# Designing a nanobody against a DUF4352 domain

The target is a DUF4352 domain-containing protein from Methanocella sp. CWC-04.

Target sequence: MCGCIGSGIARGEWGEVDGIKCKVVNVDTETIKDNKNTITVMLQNTRQDPVEFGTDCFRLNGKVQGQHYTPKSGSIKLNPGETKEYELDFSMVLFGKGAYESLEFLGPDKDGSAKYNLDQ

Starting nanobody, numbered sequentially rather than by an antibody scheme: QVQLQESGGGLVQAGGSLRLSCAASGNTKNILQTGWYRQAPGKERELVASIFSYGYTNYADSVKGRFTISRDNAKNTVYLQMNSLKPEDTAVYYCAAVRVLSFGRTINVDSINLYWGQGTQVTVSS

Here is the predicted structure of the unmutated complex.
Amino acid sequence: MCGCIGSGIARGEWGEVDGIKCKVVNVDTETIKDNKNTITVMLQNTRQDPVEFGTDCFRLNGKVQGQHYTPKSGSIKLNPGETKEYELDFSMVLFGKGAYESLEFLGPDKDGSAKYNLDQ
Amino acid sequence: QVQLQESGGGLVQAGGSLRLSCAASGNTKNILQTGWYRQAPGKERELVASIFSYGYTNYADSVKGRFTISRDNAKNTVYLQMNSLKPEDTAVYYCAAVRVLSFGRTINVDSINLYWGQGTQVTVSS
Repeated sequence: MCGCIGSGIARGEWGEVDGIKCKVVNVDTETIKDNKNTITVMLQNTRQDPVEFGTDCFRLNGKVQGQHYTPKSGSIKLNPGETKEYELDFSMVLFGKGAYESLEFLGPDKDGSAKYNLDQ
Repeated sequence: QVQLQESGGGLVQAGGSLRLSCAASGNTKNILQTGWYRQAPGKERELVASIFSYGYTNYADSVKGRFTISRDNAKNTVYLQMNSLKPEDTAVYYCAAVRVLSFGRTINVDSINLYWGQGTQVTVSS
């Protein structure tokens, strides 16, 4: 049994919900040059059918239990076998390192959960 | 709809202290986060410190242990206490506030408004 110190899936590691794999590839939450706060994910559809889902299948969990943020609205389409990089836009929120705990992917039907540790 | 007014800037010798104030007026309901940013000549604006409505604070590494952010809700004012000032702290300091439509369990970025103050100059001489 792995005795992991941090909780959640590490940056660069794949998680999966309902046949959609996701990993966090970049976190840019302290930049205010263009009022951008973004998290970039890599997504892969391992299913046999195309999927389309909204960016509200992701949420950024804050330090206060039960409160979370959804990114700017968008739509993501993945054909079978497709791998795509997607930039989740949390801009217009003043973040600082450690202001949030995790990114959560709920899956294309919002019925699951993969949590990604953003503390590095 | 939210107006932010900074004050407390000025000229100070290295090692000295200043306290900046950011007074909010207008529609100040549902401010989620207030922060201080600074911009030195020829540099990009950078986060200095921020405070959430629920009390969580964050600091840039360069100011940790020297600067303290605090809030007085009765006065709708956020303060930045700056101690042990260094010449590299010289910049225009801006107050910024994030207002949300509501404090529901889920906060969508599209429902967020960002407001900036006009800035106050801080100059630290050696």

Nothing here is measured experimentally; all structures and binding effects are computational predictions.

## 1. R105H

Binder R105, in CDR3, hydrogen-bonds backbone to backbone with target H68. The predicted outcome of R105H is no change in binding, so the starting design remains the incumbent. Histidine keeps the bond, which needs no particular side chain.

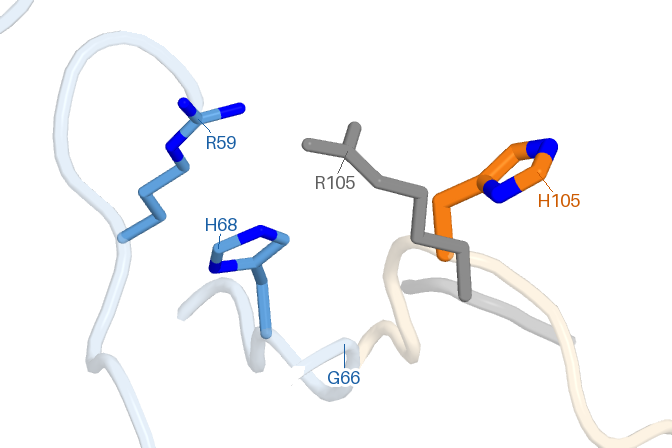
R105H near target R59, G66 and H68, with the old side chain gray, the new orange and target residues blue. The close-ups each come from a single predicted structure, whose polar contacts are dashed; the text goes by what most predictions agree on, which may be fewer bonds.

## 2. Y54A

Binder Y54, in CDR2, packs against target V64. Y54A makes for an essentially unchanged binder in the model and is not kept. Alanine touches target Q65, while binder F52 trades target A99 for V64. The tyrosine ring appears dispensable.

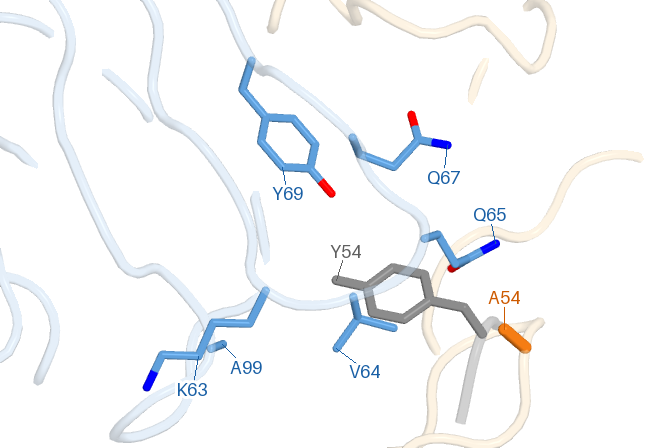
Y54A near target V64, Q65 and Y69.

## 3. Y54R, Y56H and I107A

In CDR2, Y54 touches target V64, while Y56 bonds to the target's G98 backbone and packs on G98 and A99. In CDR3, I107 pairs its backbone with target H68 and T70 and rests against Q67 and Y69.

The variant's predicted grip loosens greatly, and it is discarded. No reliable bound structure emerges. Shrinking I107 may remove useful packing, but the substitutions cannot be judged separately.

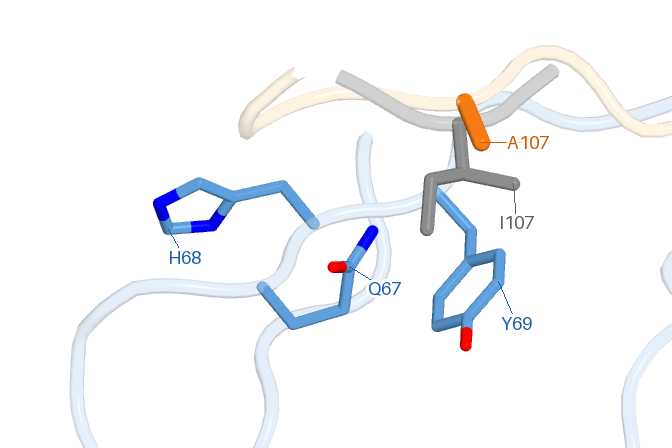
I107A near target Q67, H68 and Y69.

## 4. Q33V

Binder Q33, in CDR1, lies against target L94 and hydrogen-bonds to its backbone. Q33V is predicted to enhance affinity and becomes the incumbent. Valine gives up the bond but keeps the packing. A compact nonpolar group probably suits the leucine better than an amide that must shed water to bind.

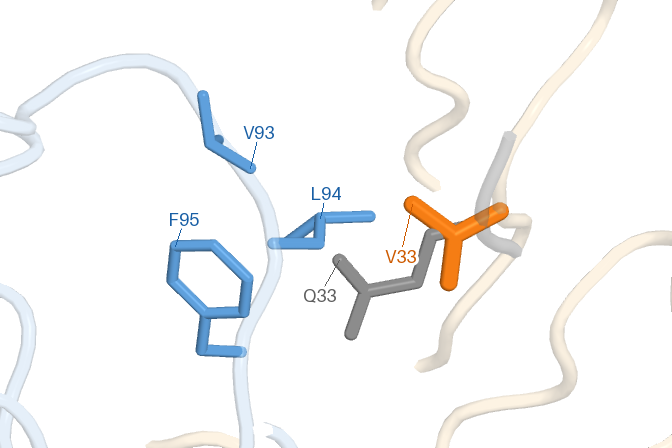
Q33V near target V93, L94 and F95.

## 5. Y54S

Y54S puts a small polar residue in place of the ring touching target V64. Against the incumbent it likely ties on binding, and tyrosine stays. Serine only grazes V64, again suggesting that this contact contributes little.

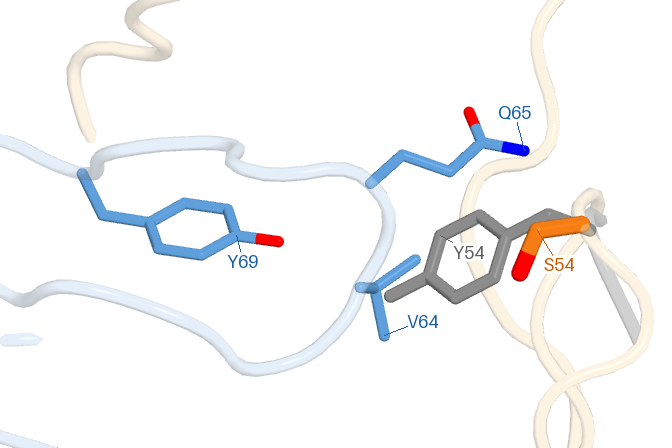
Y54S near target V64, Q65 and Y69.

## 6. R105Y

R105Y places an aromatic ring on the residue whose backbone pairs with target H68. The computed outcome is no change, and arginine stays. Tyrosine keeps the pairing and adds packing and hydrogen bonding to H68, but binder T106 loses its own bond to that histidine. The gain and loss may cancel.

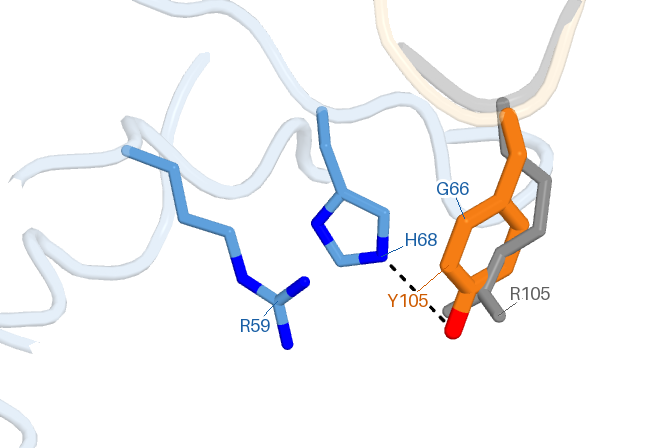
R105Y near target R59, G66 and H68.

## 7. V98P

Binder V98, in CDR3, only brushes target M92, V93 and L94. V98P makes for a worse binder in the model and is rejected. Proline packs against target M92 and F95, but binder V33 and Y37 lose their packing on target L94. Its constrained backbone may disturb the surface that holds this leucine.

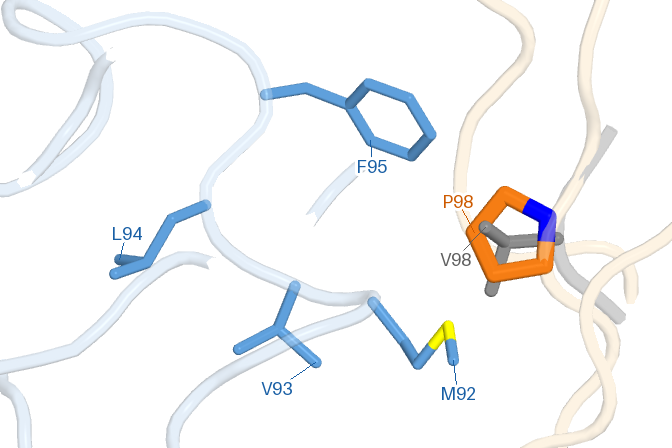
V98P near target M92, V93, L94 and F95.

## 8. T106K, I107G and N108H

These CDR3 residues run along a target strand: T106 contacts H68, I107 pairs with H68 and T70 and packs on Y69, and N108 bonds to T70.

The predicted grip loosens sharply, and the incumbent stands. The variant cannot be placed reliably on the target. Glycine removes packing and adds flexibility, which could undermine the pairing, although either neighbouring substitution may also be responsible.

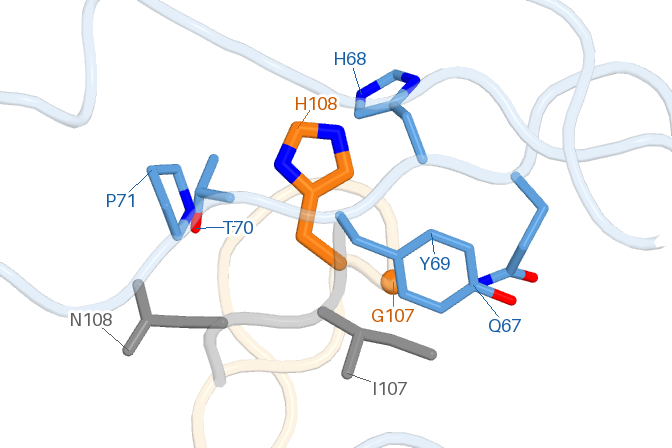
I107G and N108H, overlaid on the earlier design's pose, near target H68, Y69 and T70.

## 9. V109A

Binder V109, in CDR3, pairs its backbone with target T70 and packs against P71 and F90. V109A is predicted to enhance affinity and becomes the incumbent, retaining Q33V. Alanine preserves these contacts and also touches target K72. The smaller side chain may let the loop settle closer.

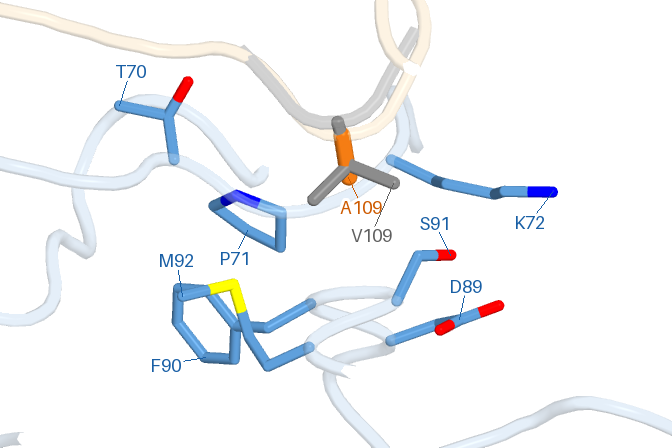
V109A near target T70, P71, K72 and F90.

## 10. F52Y

Binder F52, in CDR2, now packs against target F95 and A99. F52Y likely ties on binding and is not adopted. Tyrosine keeps the packing and bonds to the F95 backbone, a gain perhaps offset by the cost of taking its hydroxyl out of water.

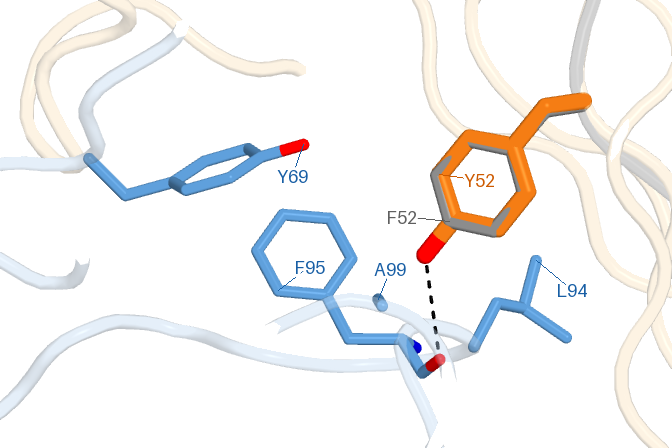
F52Y near target L94, F95 and A99.

## 11. F52Y, Y54Q and R105P

F52 rests on target F95 and A99, Y54 touches target V64, and R105 bonds to the target backbone at G66 and H68. The predicted outcome of replacing them together is an improvement, and all three substitutions join the incumbent.

Y52 bonds to the target's F95 backbone, Q54 scarcely reaches V64, and P105 keeps the H68 pairing while its backbone bonds to Q67. In the framework, E44 gains a bond to target T31 and R45 packs on target I32. Proline may stiffen CDR3 in a useful shape, but its contribution is not isolated.

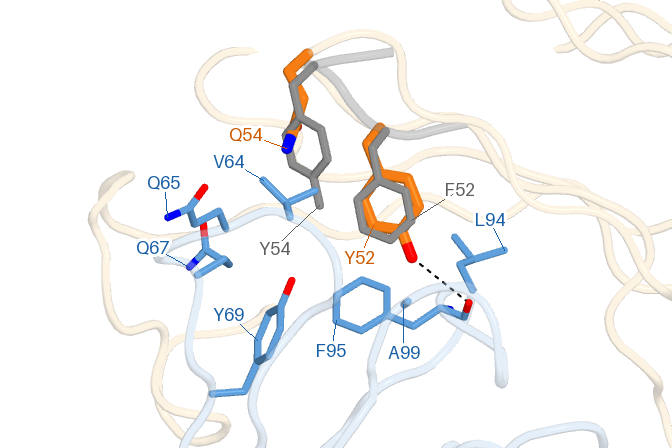
F52Y and Y54Q near target V64, Y69, F95 and A99.

## 12. A109S

Binder A109 pairs with target T70 and sits against P71, K72 and F90. A109S makes for a worse binder in the model, so alanine stays. Serine adds hydrogen bonds to the target backbone at T70 and F90, while binder E44 and P105 lose bonds to target T31 and Q67. Burying a hydroxyl beside proline and phenylalanine may cost more than the new bonds repay.

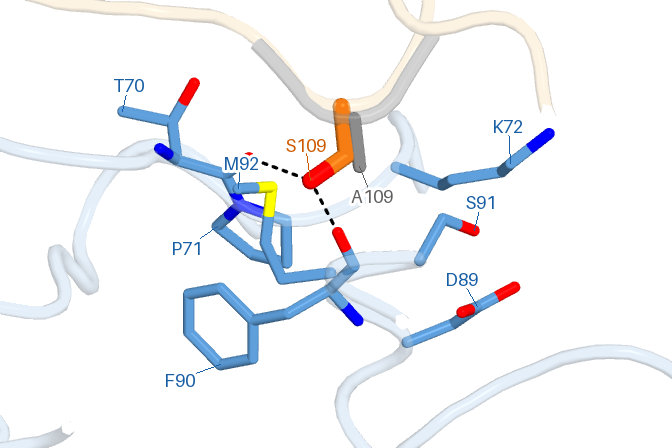
A109S near target T70, P71, K72 and F90.

## 13. A109M

A109M puts a long nonpolar side chain at the same site beside target P71, K72 and F90. The predicted grip loosens, and alanine again stays. Methionine reaches target Y69 and V93 as well, but binder R45 loses its packing on target I32. Since alanine also outperforms valine, the site probably has little room for bulk.

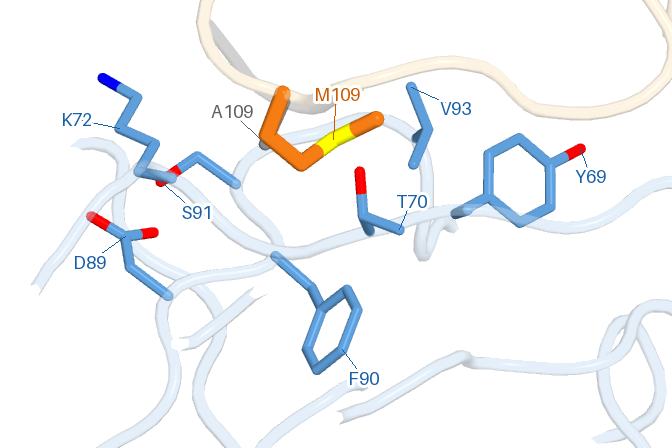
A109M near target Y69, K72, F90 and V93.

## 14. V33T, P105H and L114M

V33 packs on target L94 and F95, and the P105 backbone bonds to target Q67 and H68. L114, in CDR3, touches target N35 and V93. The combination is predicted to reduce affinity and is set aside.

T33 keeps its contacts, H105 bonds to target G66 in place of Q67, and M114 loses target N35. Added polarity beside target L94, a more flexible loop or poorer packing could each contribute.

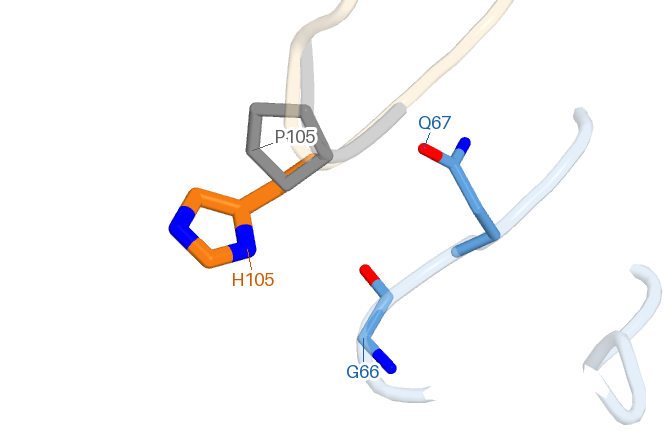
P105H near target G66 and Q67.

## 15. Y52W, T106N and I107E

Y52 bonds to target F95 and packs on it and A99. T106 only skims the target strand, while I107 pairs with it and rests on Y69.

This variant likely loses on binding by a wide margin and is dropped. It yields no trustworthy complex. Tryptophan may crowd its site, or glutamate may sit poorly against target Y69; the trial cannot distinguish these possibilities.

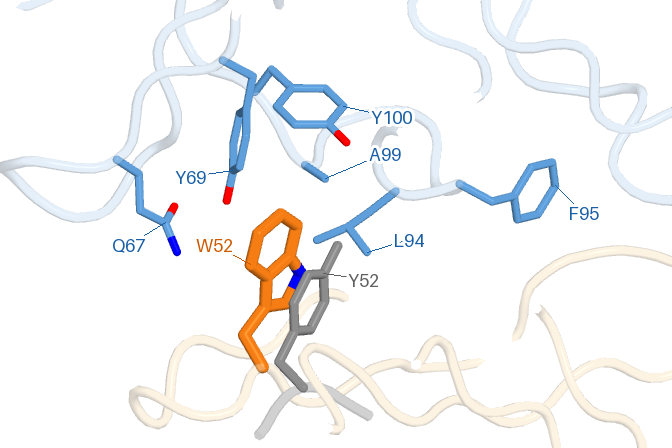
Y52W near target Y69, L94, F95 and A99.

## 16. S50M, Y52N and N58L

These CDR2 residues hydrogen-bond to the target backbone, S50 at L94, and Y52 and N58 at F95. The predicted outcome is a large loss, and the incumbent is retained.

The binder shifts its pose. M50 makes only glancing contact, N52 touches target V64, and L58 lies against target K63, V64 and A99. The original bonds disappear, as does that of binder Y37 to target L94. Losing this polar network plausibly explains the result, though no single substitution can be blamed.

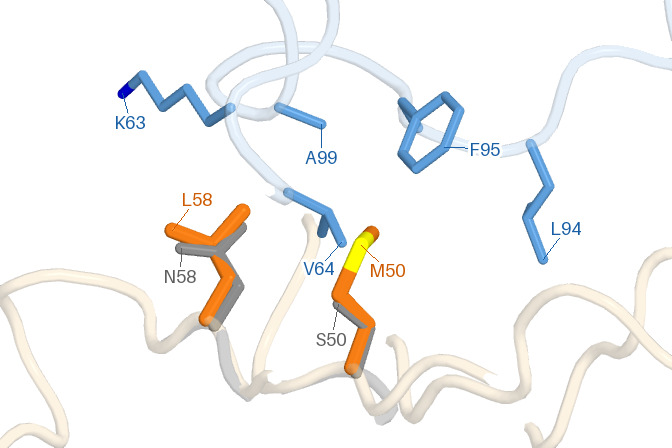
N58L and S50M, with the old binder overlaid on the new pose, near target K63, V64, L94, F95 and A99.

## The resulting design

The best design comes from trial 11 and carries Q33V, F52Y, Y54Q, R105P and V109A. It is predicted to bind far better than the start, with moderate confidence in the modelled interface.

Final sequence: QVQLQESGGGLVQAGGSLRLSCAASGNTKNILVTGWYRQAPGKERELVASIYSQGYTNYADSVKGRFTISRDNAKNTVYLQMNSLKPEDTAVYYCAAVRVLSFGPTINADSINLYWGQGTQVTVSS

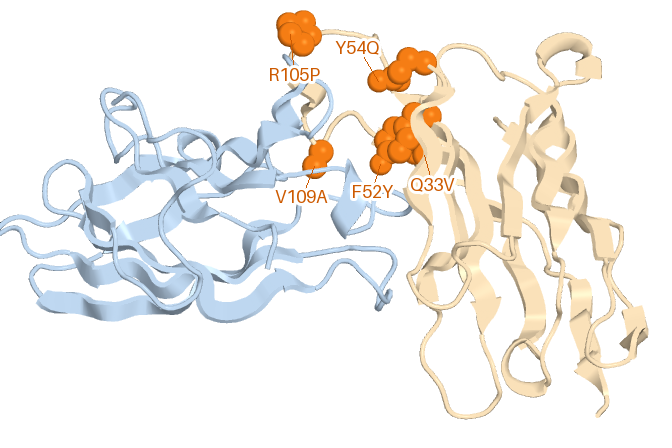
The final complex, with the target pale blue, the binder pale orange and the substituted side chains as orange spheres.

## What this target wants

The predictions favor a CDR3 whose backbone pairs with target H68 and T70 through binder positions 105, 107 and 109. Position 109 does best with small, nonpolar alanine. Position 105 accepts varied side chains, with proline in the best combination. Isoleucine at 107, against target Y69, seems worth preserving: every variant replacing it fares far worse, though always with other substitutions.

Around target L94 and F95, the predictions favor nonpolar packing from V33, an aromatic ring at 52, and polar groups that reach the target backbone, as Y37, S50 and N58 do. Binder position 54 needs no large side chain. The framework's modelled salt bridges, E44 to target K33 and D61 to target K97, remain untested.

The predictions argue against proline at binder position 98, bulk or a hydroxyl at 109, and wholesale replacement of the hydrogen-bonding residues of CDR2. Added contacts alone do not ensure better predicted binding.